The starting design is a 117-residue nanobody modelled against a bacterial methylated-DNA-protein-cysteine methyltransferase-like protein.

Target sequence: MDEFEAIYALVRTIPAGCVLSYGEVGDRVGARPRTVGRAMAHSAEEDQVPWHRVVGSDGTLRVARHSPVLAAEQRRRLEKEGIVFDSRGRVPISFFW

Starting design: QVQLQESGGGLVQPGGSLRLSCAASGSTSSIVVMGWYRQAPGKQRELVAAISNDDRTKYADSVKGRFTISRDNAKNTVYLQMNSLKPEDTAVYYCTAQLSTTVDGYWGQGTQVTVSS

Predicted complex (target, then binder):
């Protein structure tokens, strides 16, 4: 329970135009990356936090495994914030917070 | 509600310096990151620099070594020291604040920086 709130509080600190990985979020709050993934999926349903700023450590939009619609929305939000995806559709390391 | 007021923009020659200031007012206790973004005509808005309430910083690659973000002891004002300015730095610079309580951040009205001889 409190684990999701700690994750949300950290994710809110990610500036627009930047991202963090699930692992980096997990390391900072003491949560496993899978738990961060569940929190982001739950947040996306409620649109409570900037869940779109959390990506795979290789820059992939991991929600695509479960929802191509959410992956497209994630990309749209990141591009609006100034992120330029590489040719493989990944967020380059230079955008990591 | 948070209001952000930028100042310090202007016209400067290449190689010159400017210092931008941004004062935050209103419900500022929940601010967790402040930063500067810029937008030149016909280009996408880009992050220039950001500083967190625990003093973590990030800079765009194009400004590293030339720009320094800082905040004062009050934590409600951030500065961008811009040295070795280039024509490519010409843009409207926006102060931003990210709050722990909202999804969207707050934006100032912008201040023009023009680097031209």
């Amino acid at each position: 329970m409190d684990e999701f709130e700690a994750i949300y509080a950290l994710v809110r600190t990610i500036p627009a135009g930047c991202v963090l990985s699930y692992g980096e979020v997990g390391d900072r709050v003491g949560a496993r990356p899978r738990t961060v993934g569940r929190a982001m999926a739950h947040s996306a349903e409620e649109d409570q936090v900037p869940w779109h700023r959390v990506v795979g450590s290789d820059g992939t939009l991991r929600v695509a495994r479960h929802s191509p619609v959410l992956a497209a929305e994630q990309r749209r939000r990141l591009e609006k914030e100034g992120i330029v995806f590489d040719s493989r559709g990944r967020v380059p390391i230079s955008f990591f917070w | 509600q948070v209001q952000l007021q930028e100042s310090g923009g202007g016209l400067v020659q290449p190689g010159g310096s400017l210092r931008l200031s941004c004062a935050a007012s209103g419900s500022t206790s929940s601010i967790v990151v402040m930063g500067w973004y810029r937008q030149a005509p016909g280009k996408q808005r880009e992050l220039v620099a950001a500083i967190s309430n625990d003093d973590r910083t990030k800079y765009a690659d194009s400004v590293k070594g030339r720009f320094t973000i800082s905040r004062d002891n009050a934590k409600n004002t951030v500065y961008l020291q811009m040295n070795s300015l280039k024509p490519e730095d010409t843009a409207v610079y926006y102060c931003t604040a990210q709050l722990s309580t909202t999804v969207d951040g707050y934006w100032g009205q912008g201040t023009q920086v023009t680097v031209s001889s």

Residues are numbered sequentially along each chain, not by an antibody scheme. The nanobody's CDR1 residues Val32 and Val33 rest on target Thr13, with Val33 also reaching Pro15, and framework Tyr37 hydrogen-bonds to the backbone of target Ala16. In CDR2, Ala50, Ser52 and Lys58 gather around the target's terminal Trp97, while Arg56 lies near the like-charged target Arg28. In CDR3, the Ser100 backbone hydrogen-bonds to target Arg12, and Val103 lies against target Gln48, Val49 and Pro50.

All structures and outcomes here are computed predictions about the interface, not measurements. Each mutant is made from, and compared with, the best design so far, called the current lead.

## Mutant 1

Q: Does T57A/S100E/T102L make the predicted association with the target less stable?

A: Yes, it becomes less stable, and no reliable binding arrangement emerges. In the current lead, Thr57 grazes target Trp97, the Ser100 backbone bonds to target Arg12, and Thr102 has no lasting contact. Glutamate might seem a natural partner for arginine, but the combination shows no benefit, and no single mutation can be blamed.

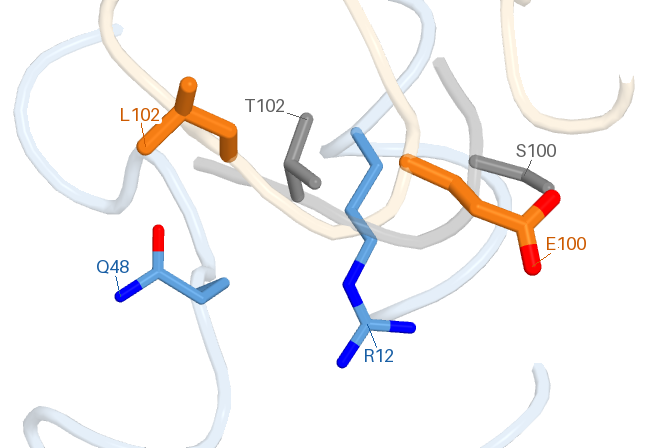
S100E and T102L near target Arg12 and Gln48, with old side chains gray, new ones orange and target residues blue. Dashes in these pictures mark polar contacts in a single prediction; the text follows the consensus of the predictions, so the two can differ.

## Mutant 2

Q: Would V33L be expected to outcompete the current lead for the target?

A: No, it would plausibly lose. Val33 in CDR1 fits against target Thr13 and Pro15, whereas the leucine mutant has no dependable placement. Both side chains are hydrophobic, so shape is the likely issue: leucine reaches farther and may crowd a spot suited to compact valine.

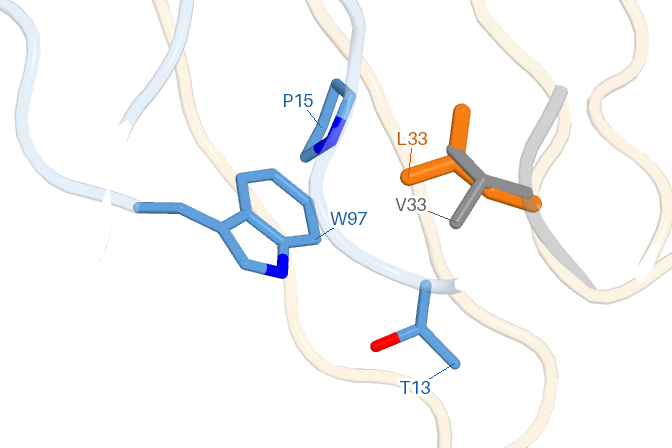
V33L with target Thr13, Pro15 and Trp97.

## Mutant 3

Q: How does S52E/L99I change predicted binding?

A: It erodes binding, leaving the nanobody's position uncertain. Ser52 lies against target Trp97, and Leu99 only brushes target Arg12. A longer, charged glutamate may sit poorly beside the tryptophan ring, though isoleucine's different branching could also disturb CDR3.

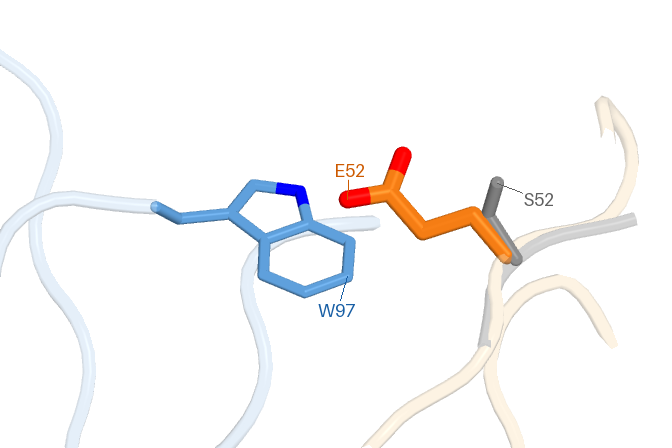
S52E beside target Trp97, with the mutant overlaid on the earlier design's pose.

## Mutant 4

Q: Is A50G/K58R/T101D positive, negative or null for predicted affinity?

A: Negative, most likely, with no convincing complex. Glycine removes the methyl group that Ala50 sets against target Pro15 and Trp97. Arginine replaces the well-connected Lys58, while Thr101 has no regular contact to lose. Either CDR2 mutation could be costly, but this mutant cannot separate them.

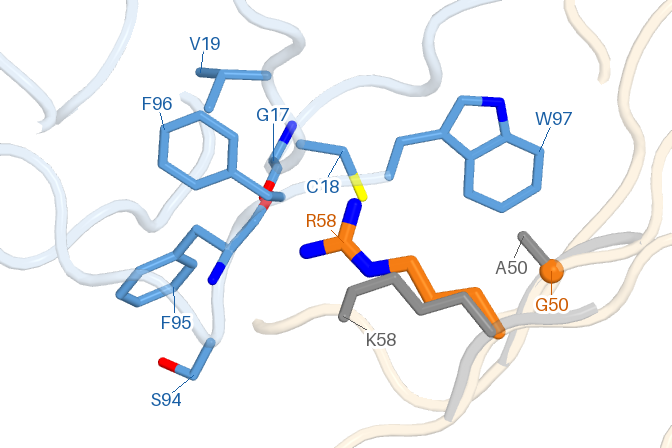
K58R and A50G near target Cys18 and Ser94 through Trp97, overlaid on the earlier design's pose.

## Mutant 5

Q: Does A50L make the modelled association less stable?

A: No, stability is about the same. Like alanine, Leu50 contacts target Pro15 and Trp97. Elsewhere, binder Val33 reaches Trp97, and binder Gln98 meets Pro15 and bonds to the target's Ala16 backbone. However, Tyr37 stops packing against Ala16, and Ser100 loses its bond to target Arg12. The larger hydrophobic group appears to fit through offsetting adjustments, and the current lead keeps Ala50.

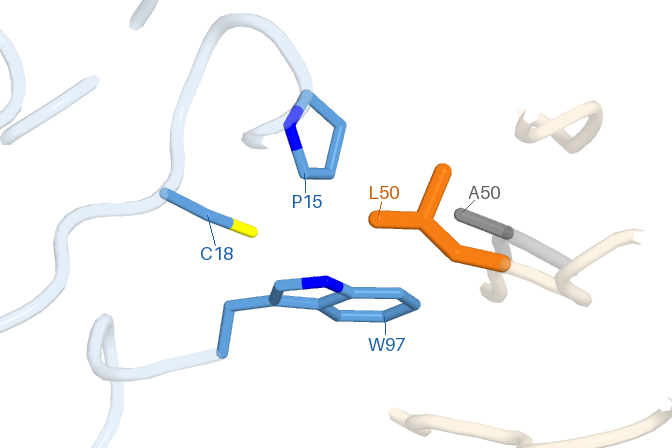
A50L with target Pro15, Cys18 and Trp97.

## Mutant 6

Q: Would K58R be predicted to outcompete the current lead?

A: No, it would plausibly lose, and its placement is unresolved. Lys58 lies along target Cys18, Phe95, Phe96 and Trp97 and hydrogen-bonds to the backbone of Ser94 and Phe96. Arginine keeps the charge, so its broad, flat tip probably fits this site less well than lysine's small amine. This mutation alone could account for mutant 4's result.

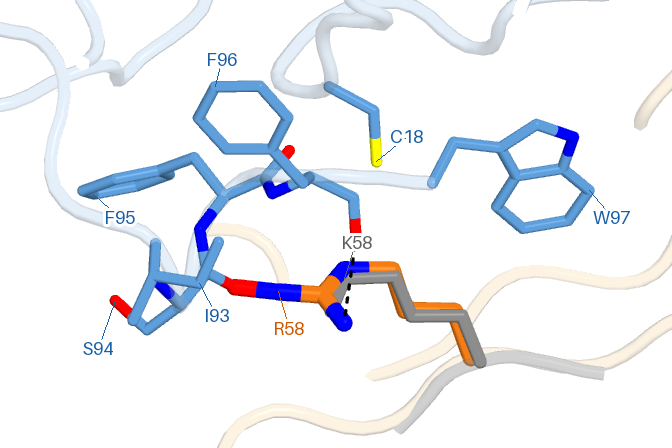
K58R with target Cys18 and Ile93 through Trp97.

## Mutant 7

Q: What does A50P/S52K/K58R do to predicted binding?

A: It erodes binding, and no trustworthy arrangement is found. All the replaced residues contact target Trp97 in the current lead. Proline constrains the backbone, and lysine brings length and charge to position 52. Since K58R is unfavorable by itself, the result says little about those other mutations.

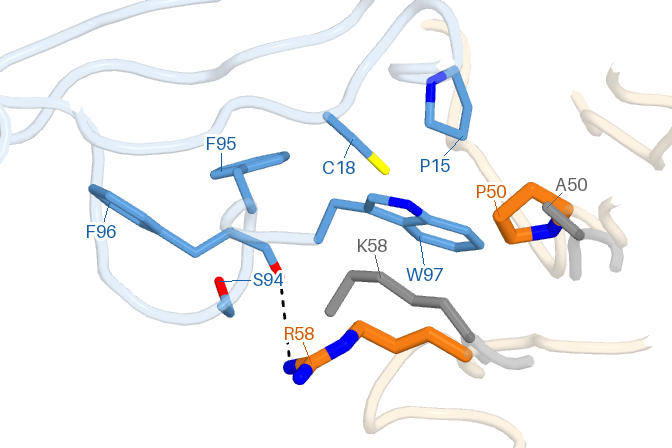
K58R and A50P near target Pro15, Cys18 and Ser94 through Trp97.

## Mutant 8

Q: Does A50K rate as positive, negative or null for computed affinity?

A: Negative, most likely. Ala50's contacts with target Pro15 and Trp97 give way to an ill-defined complex. Leucine is tolerated here, so added bulk alone is an unlikely explanation. More plausibly, lysine's long, charged side chain is unwelcome between these largely nonpolar rings.

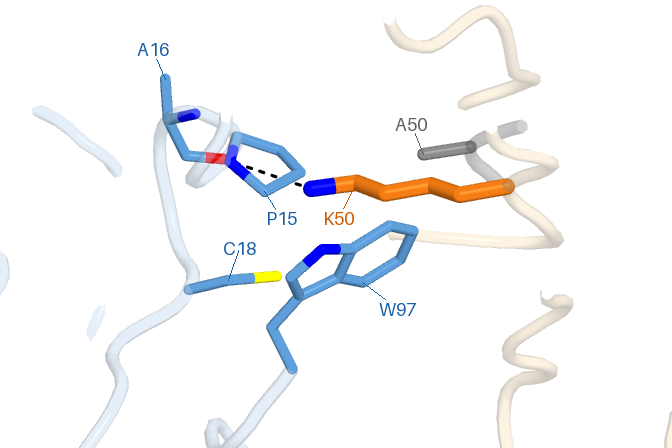
A50K with target Pro15, Ala16, Cys18 and Trp97.

## Mutant 9

Q: Does R56Q/T102E make the predicted association less stable?

A: Yes, it becomes less stable, with no clear docking position. Glutamine should relieve any repulsion between binder Arg56 and target Arg28, and Thr102 has no steady partner. The contacts therefore do not explain the loss, which could reflect either losing the arginine or adding an acid to CDR3.

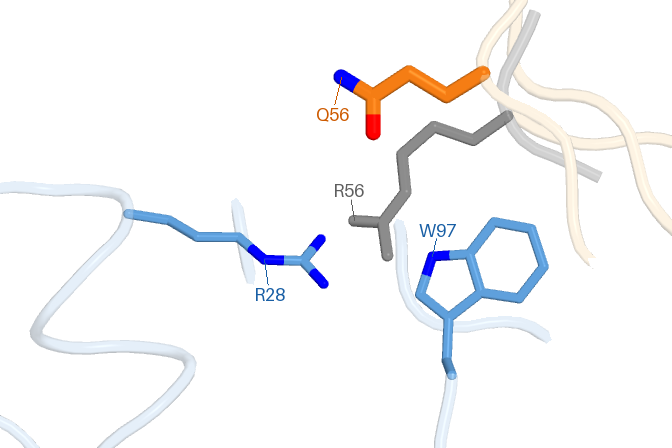
R56Q with target Arg28 and Trp97.

## Mutant 10

Q: Would L99Y be expected to beat the current lead for the target?

A: No, it would plausibly lose. Leu99 makes only glancing contact with target Arg12, yet the tyrosine mutant cannot be placed reliably. The contacts offer no explanation, although a large aromatic ring might alter the shape of CDR3.

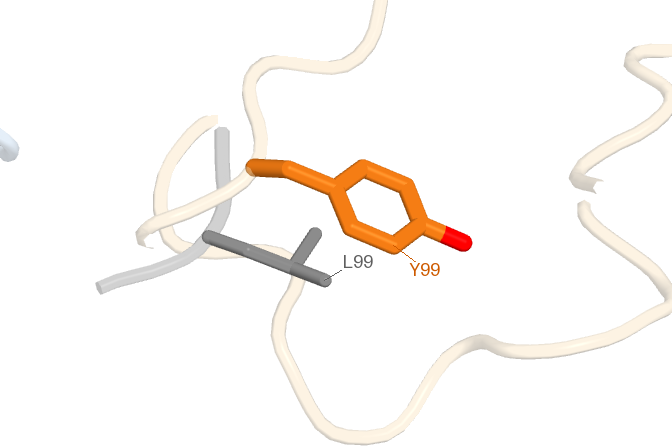
L99Y, with no target residue close enough to be drawn.

## Mutant 11

Q: How does S52D/R56W affect modelled binding?

A: It erodes binding, and the complex becomes uncertain. Aspartate puts a charge where Ser52 meets target Trp97, and tryptophan replaces the positive charge near target Arg28 with a bulky ring. Every charged replacement at position 52 so far accompanies a loss, but always alongside other mutations.

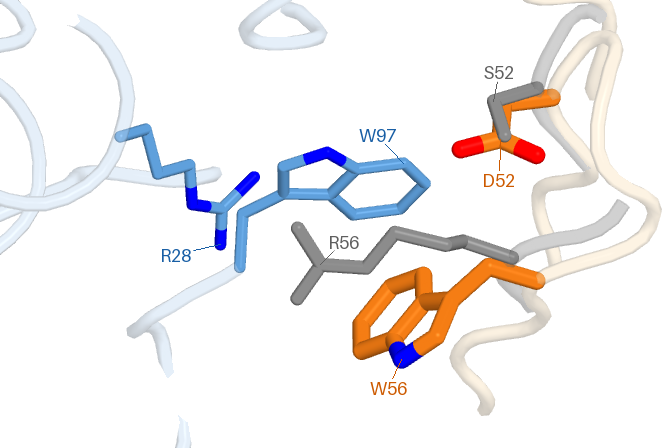
R56W and S52D with target Arg28 and Trp97.

## Mutant 12

Q: Is V32A positive, negative or null for predicted affinity?

A: Positive, most likely, and by a large margin. Ala32 keeps valine's contact with target Thr13. Binder Val33 trades target Pro15 for Trp97, Val103 leaves target Val49, and framework Gln44 gains hydrogen bonds to the backbone of target Glu79 and Lys80. The smaller side chain may let the nanobody settle differently. This mutant becomes the current lead.

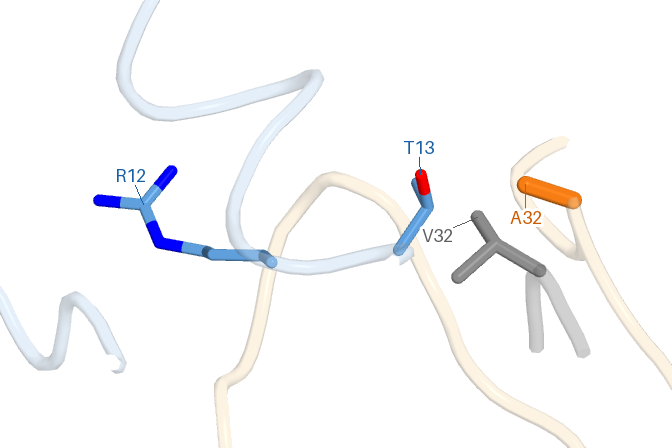
V32A with target Arg12 and Thr13.

## Mutant 13

Q: Does A32V/T101N/G105V make the modelled association less stable?

A: No, it becomes more stable. The restored Val32 only skims target Arg12 and Thr13. Asn101 loses threonine's faint contact with Arg12, while Val105, unlike glycine, grazes target Ala16 and Arg53. Binder Val33 returns from Trp97 to Pro15, the Gln44 bonds disappear, and Tyr37 gains bonds to the backbone of target Gly17 and Glu81.

Alanine at position 32 is thus not essential. The CDR3 mutations may help indirectly by repositioning the nanobody, though neither is tested alone. The new current lead is the starting design plus T101N/G105V.

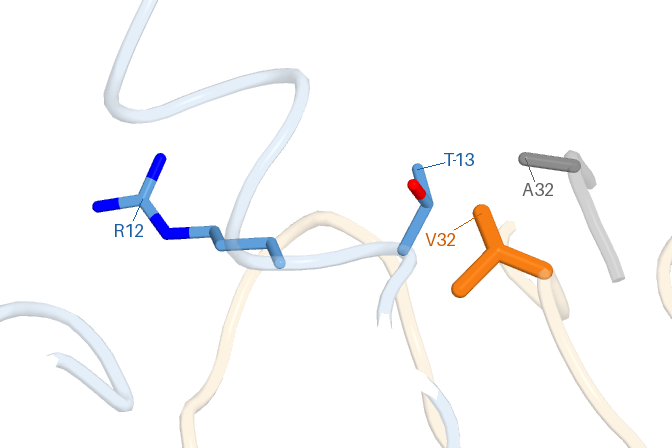
A32V with target Arg12 and Thr13.

## Mutant 14

Q: Would R56N/S100G be predicted to outcompete the current lead?

A: No, it would plausibly lose by a wide margin. Asn56 retains arginine's contact with target Trp97 without the like charge near Arg28. Gly100 brushes target Arg12 much as serine does, and binder Gln44 regains a bond to the target's Glu79 backbone. These contacts do not explain so large a drop. Glycine may loosen CDR3, or arginine's length may matter.

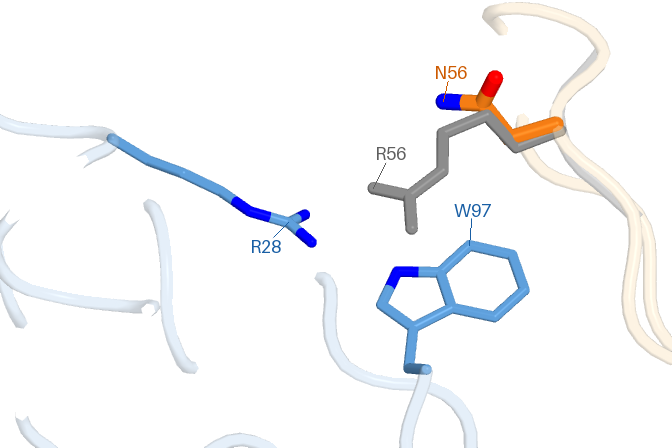
R56N with target Arg28 and Trp97.

## Mutant 15

Q: What does T57L/S100K do to predicted binding?

A: It boosts binding. Where Thr57 and Ser100 have only marginal contacts, the Leu57 backbone hydrogen-bonds to target Trp97 and the Lys100 backbone to target Arg12. Binder Arg56 now nestles against target Arg28, while Thr102 and the Val103 backbone bond to target Gln48. Because the mutated residues bond through their backbones, their side chains may help by positioning the loops. Both mutations carry forward into the new current lead, with the credit shared.

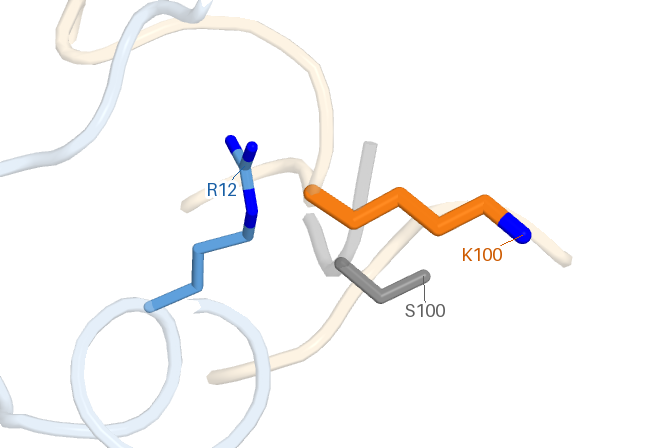
S100K with target Arg12.

## Mutant 16

Q: Does N53R/L57I/K58F rate as positive, negative or null for computed affinity?

A: Negative, most likely. Arg53 loses asparagine's light touch on target Thr13, while Ile57 preserves the backbone bond to target Trp97. Phe58 still contacts target Cys18 and Trp97, but its ring cannot supply lysine's bonds to the Ser94 and Phe96 backbone. Binder Leu47 gains contact with Cys18, but Thr102 and Val103 lose their bonds to target Gln48. Removing lysine's amine is a plausible cause, though it is not isolated here.

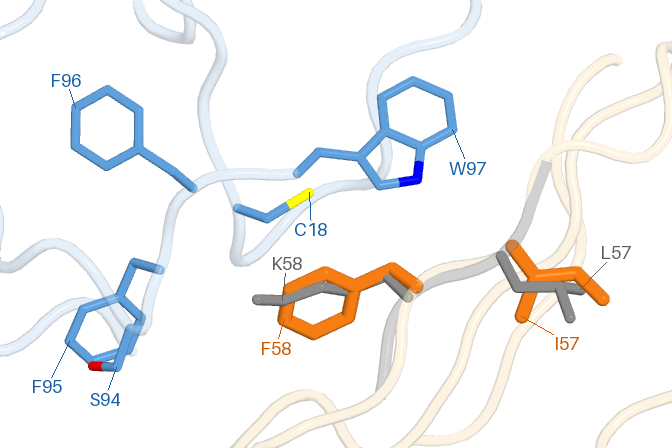
K58F and L57I with target Cys18 and Ser94 through Trp97.

## Mutant 17

Q: Does A50P/N53D/L57Y make the predicted association less stable?

A: No, stability is about the same. Pro50 keeps alanine's contact with target Pro15 and adds Trp97, consistent with a site that accepts nonpolar groups. Asp53 loses the faint contact with target Thr13, and Tyr57 merely grazes Trp97, without the backbone bond. Binder Lys58 gains packing against target Phe95 and Phe96, while Val33 leaves Thr13 and Arg56 no longer nestles against Arg28. Gains and losses seem to cancel, and the current lead stays.

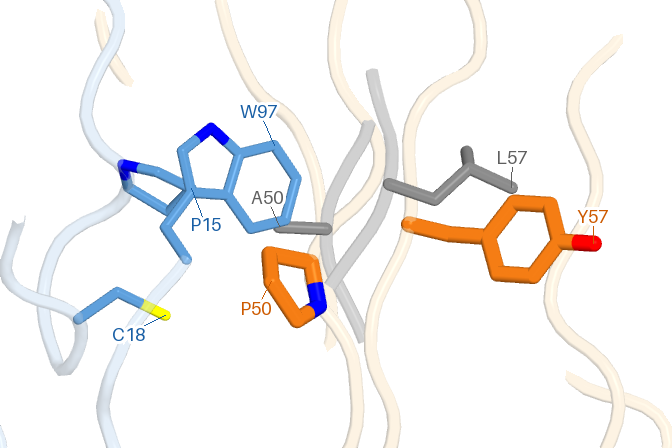
A50P and L57Y with target Pro15, Cys18 and Trp97.

## Mutant 18

Q: Would R56G/L57G/V103Y be expected to outcompete the current lead?

A: No, it would plausibly lose badly, and no credible arrangement emerges. Adjacent glycines remove Arg56's packing against target Arg28 and Trp97 and may loosen the backbone through which Leu57 bonds to Trp97. Tyrosine may also be too large where Val103 meets target Gln48, Val49 and Pro50. Their separate effects are unknown.

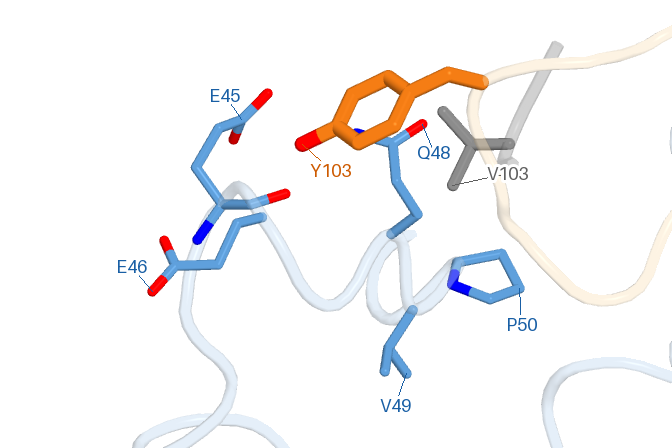
V103Y near target Glu45, Glu46, Gln48, Val49 and Pro50, overlaid on the earlier design's pose.

## What the predictions favor

The best design overall is mutant 15, which carries T57L/S100K/T101N/G105V relative to the start. It is predicted to bind far better than the starting design, and its interface is modelled with confidence.

Final design: QVQLQESGGGLVQPGGSLRLSCAASGSTSSIVVMGWYRQAPGKQRELVAAISNDDRLKYADSVKGRFTISRDNAKNTVYLQMNSLKPEDTAVYYCTAQLKNTVDVYWGQGTQVTVSS

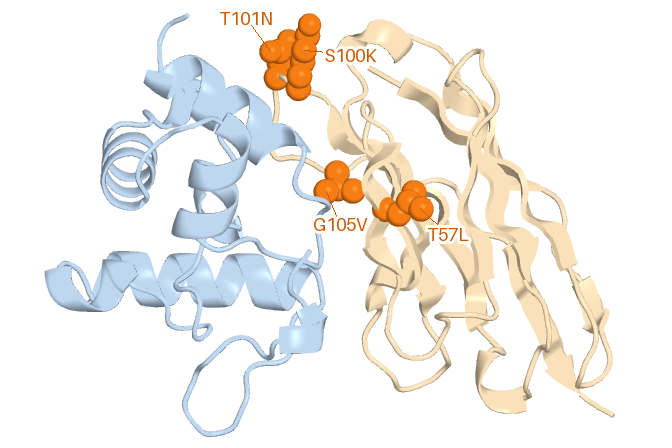
The final complex, with the target pale blue, the binder pale orange and side chains that differ from the start as orange spheres.

Along the target's Thr13 to Gly17 stretch, the predictions favor compact valine at binder position 33 and a nonpolar residue at 50, where alanine suffices and leucine or proline can be accommodated. Polar side chains reach the exposed target backbone: Tyr37 bonds to Ala16, Gly17 and Glu81, and Gln98 to Ile14 and Ala16.

Around target Trp97, they favor lysine at binder position 58, which combines packing with hydrogen bonds to the target backbone. Small, neutral Ser52 and long Arg56 are worth keeping, the latter despite target Arg28 nearby. Every mutant replacing either fares worse, though none does so in isolation.

The Leu57 and Lys100 pair is favored, with backbone bonds to target Trp97 and Arg12. In CDR3, Thr102 and Val103 engage target Gln48, and Asn101 and Val105 appear to help jointly despite little direct contact.

The clearest things to avoid, each predicted to weaken binding by itself, are leucine at binder position 33, lysine at 50, arginine at 58 and tyrosine at 99. On less direct evidence, the predictions also discourage charge at 52 and new glycines in CDR2 or CDR3.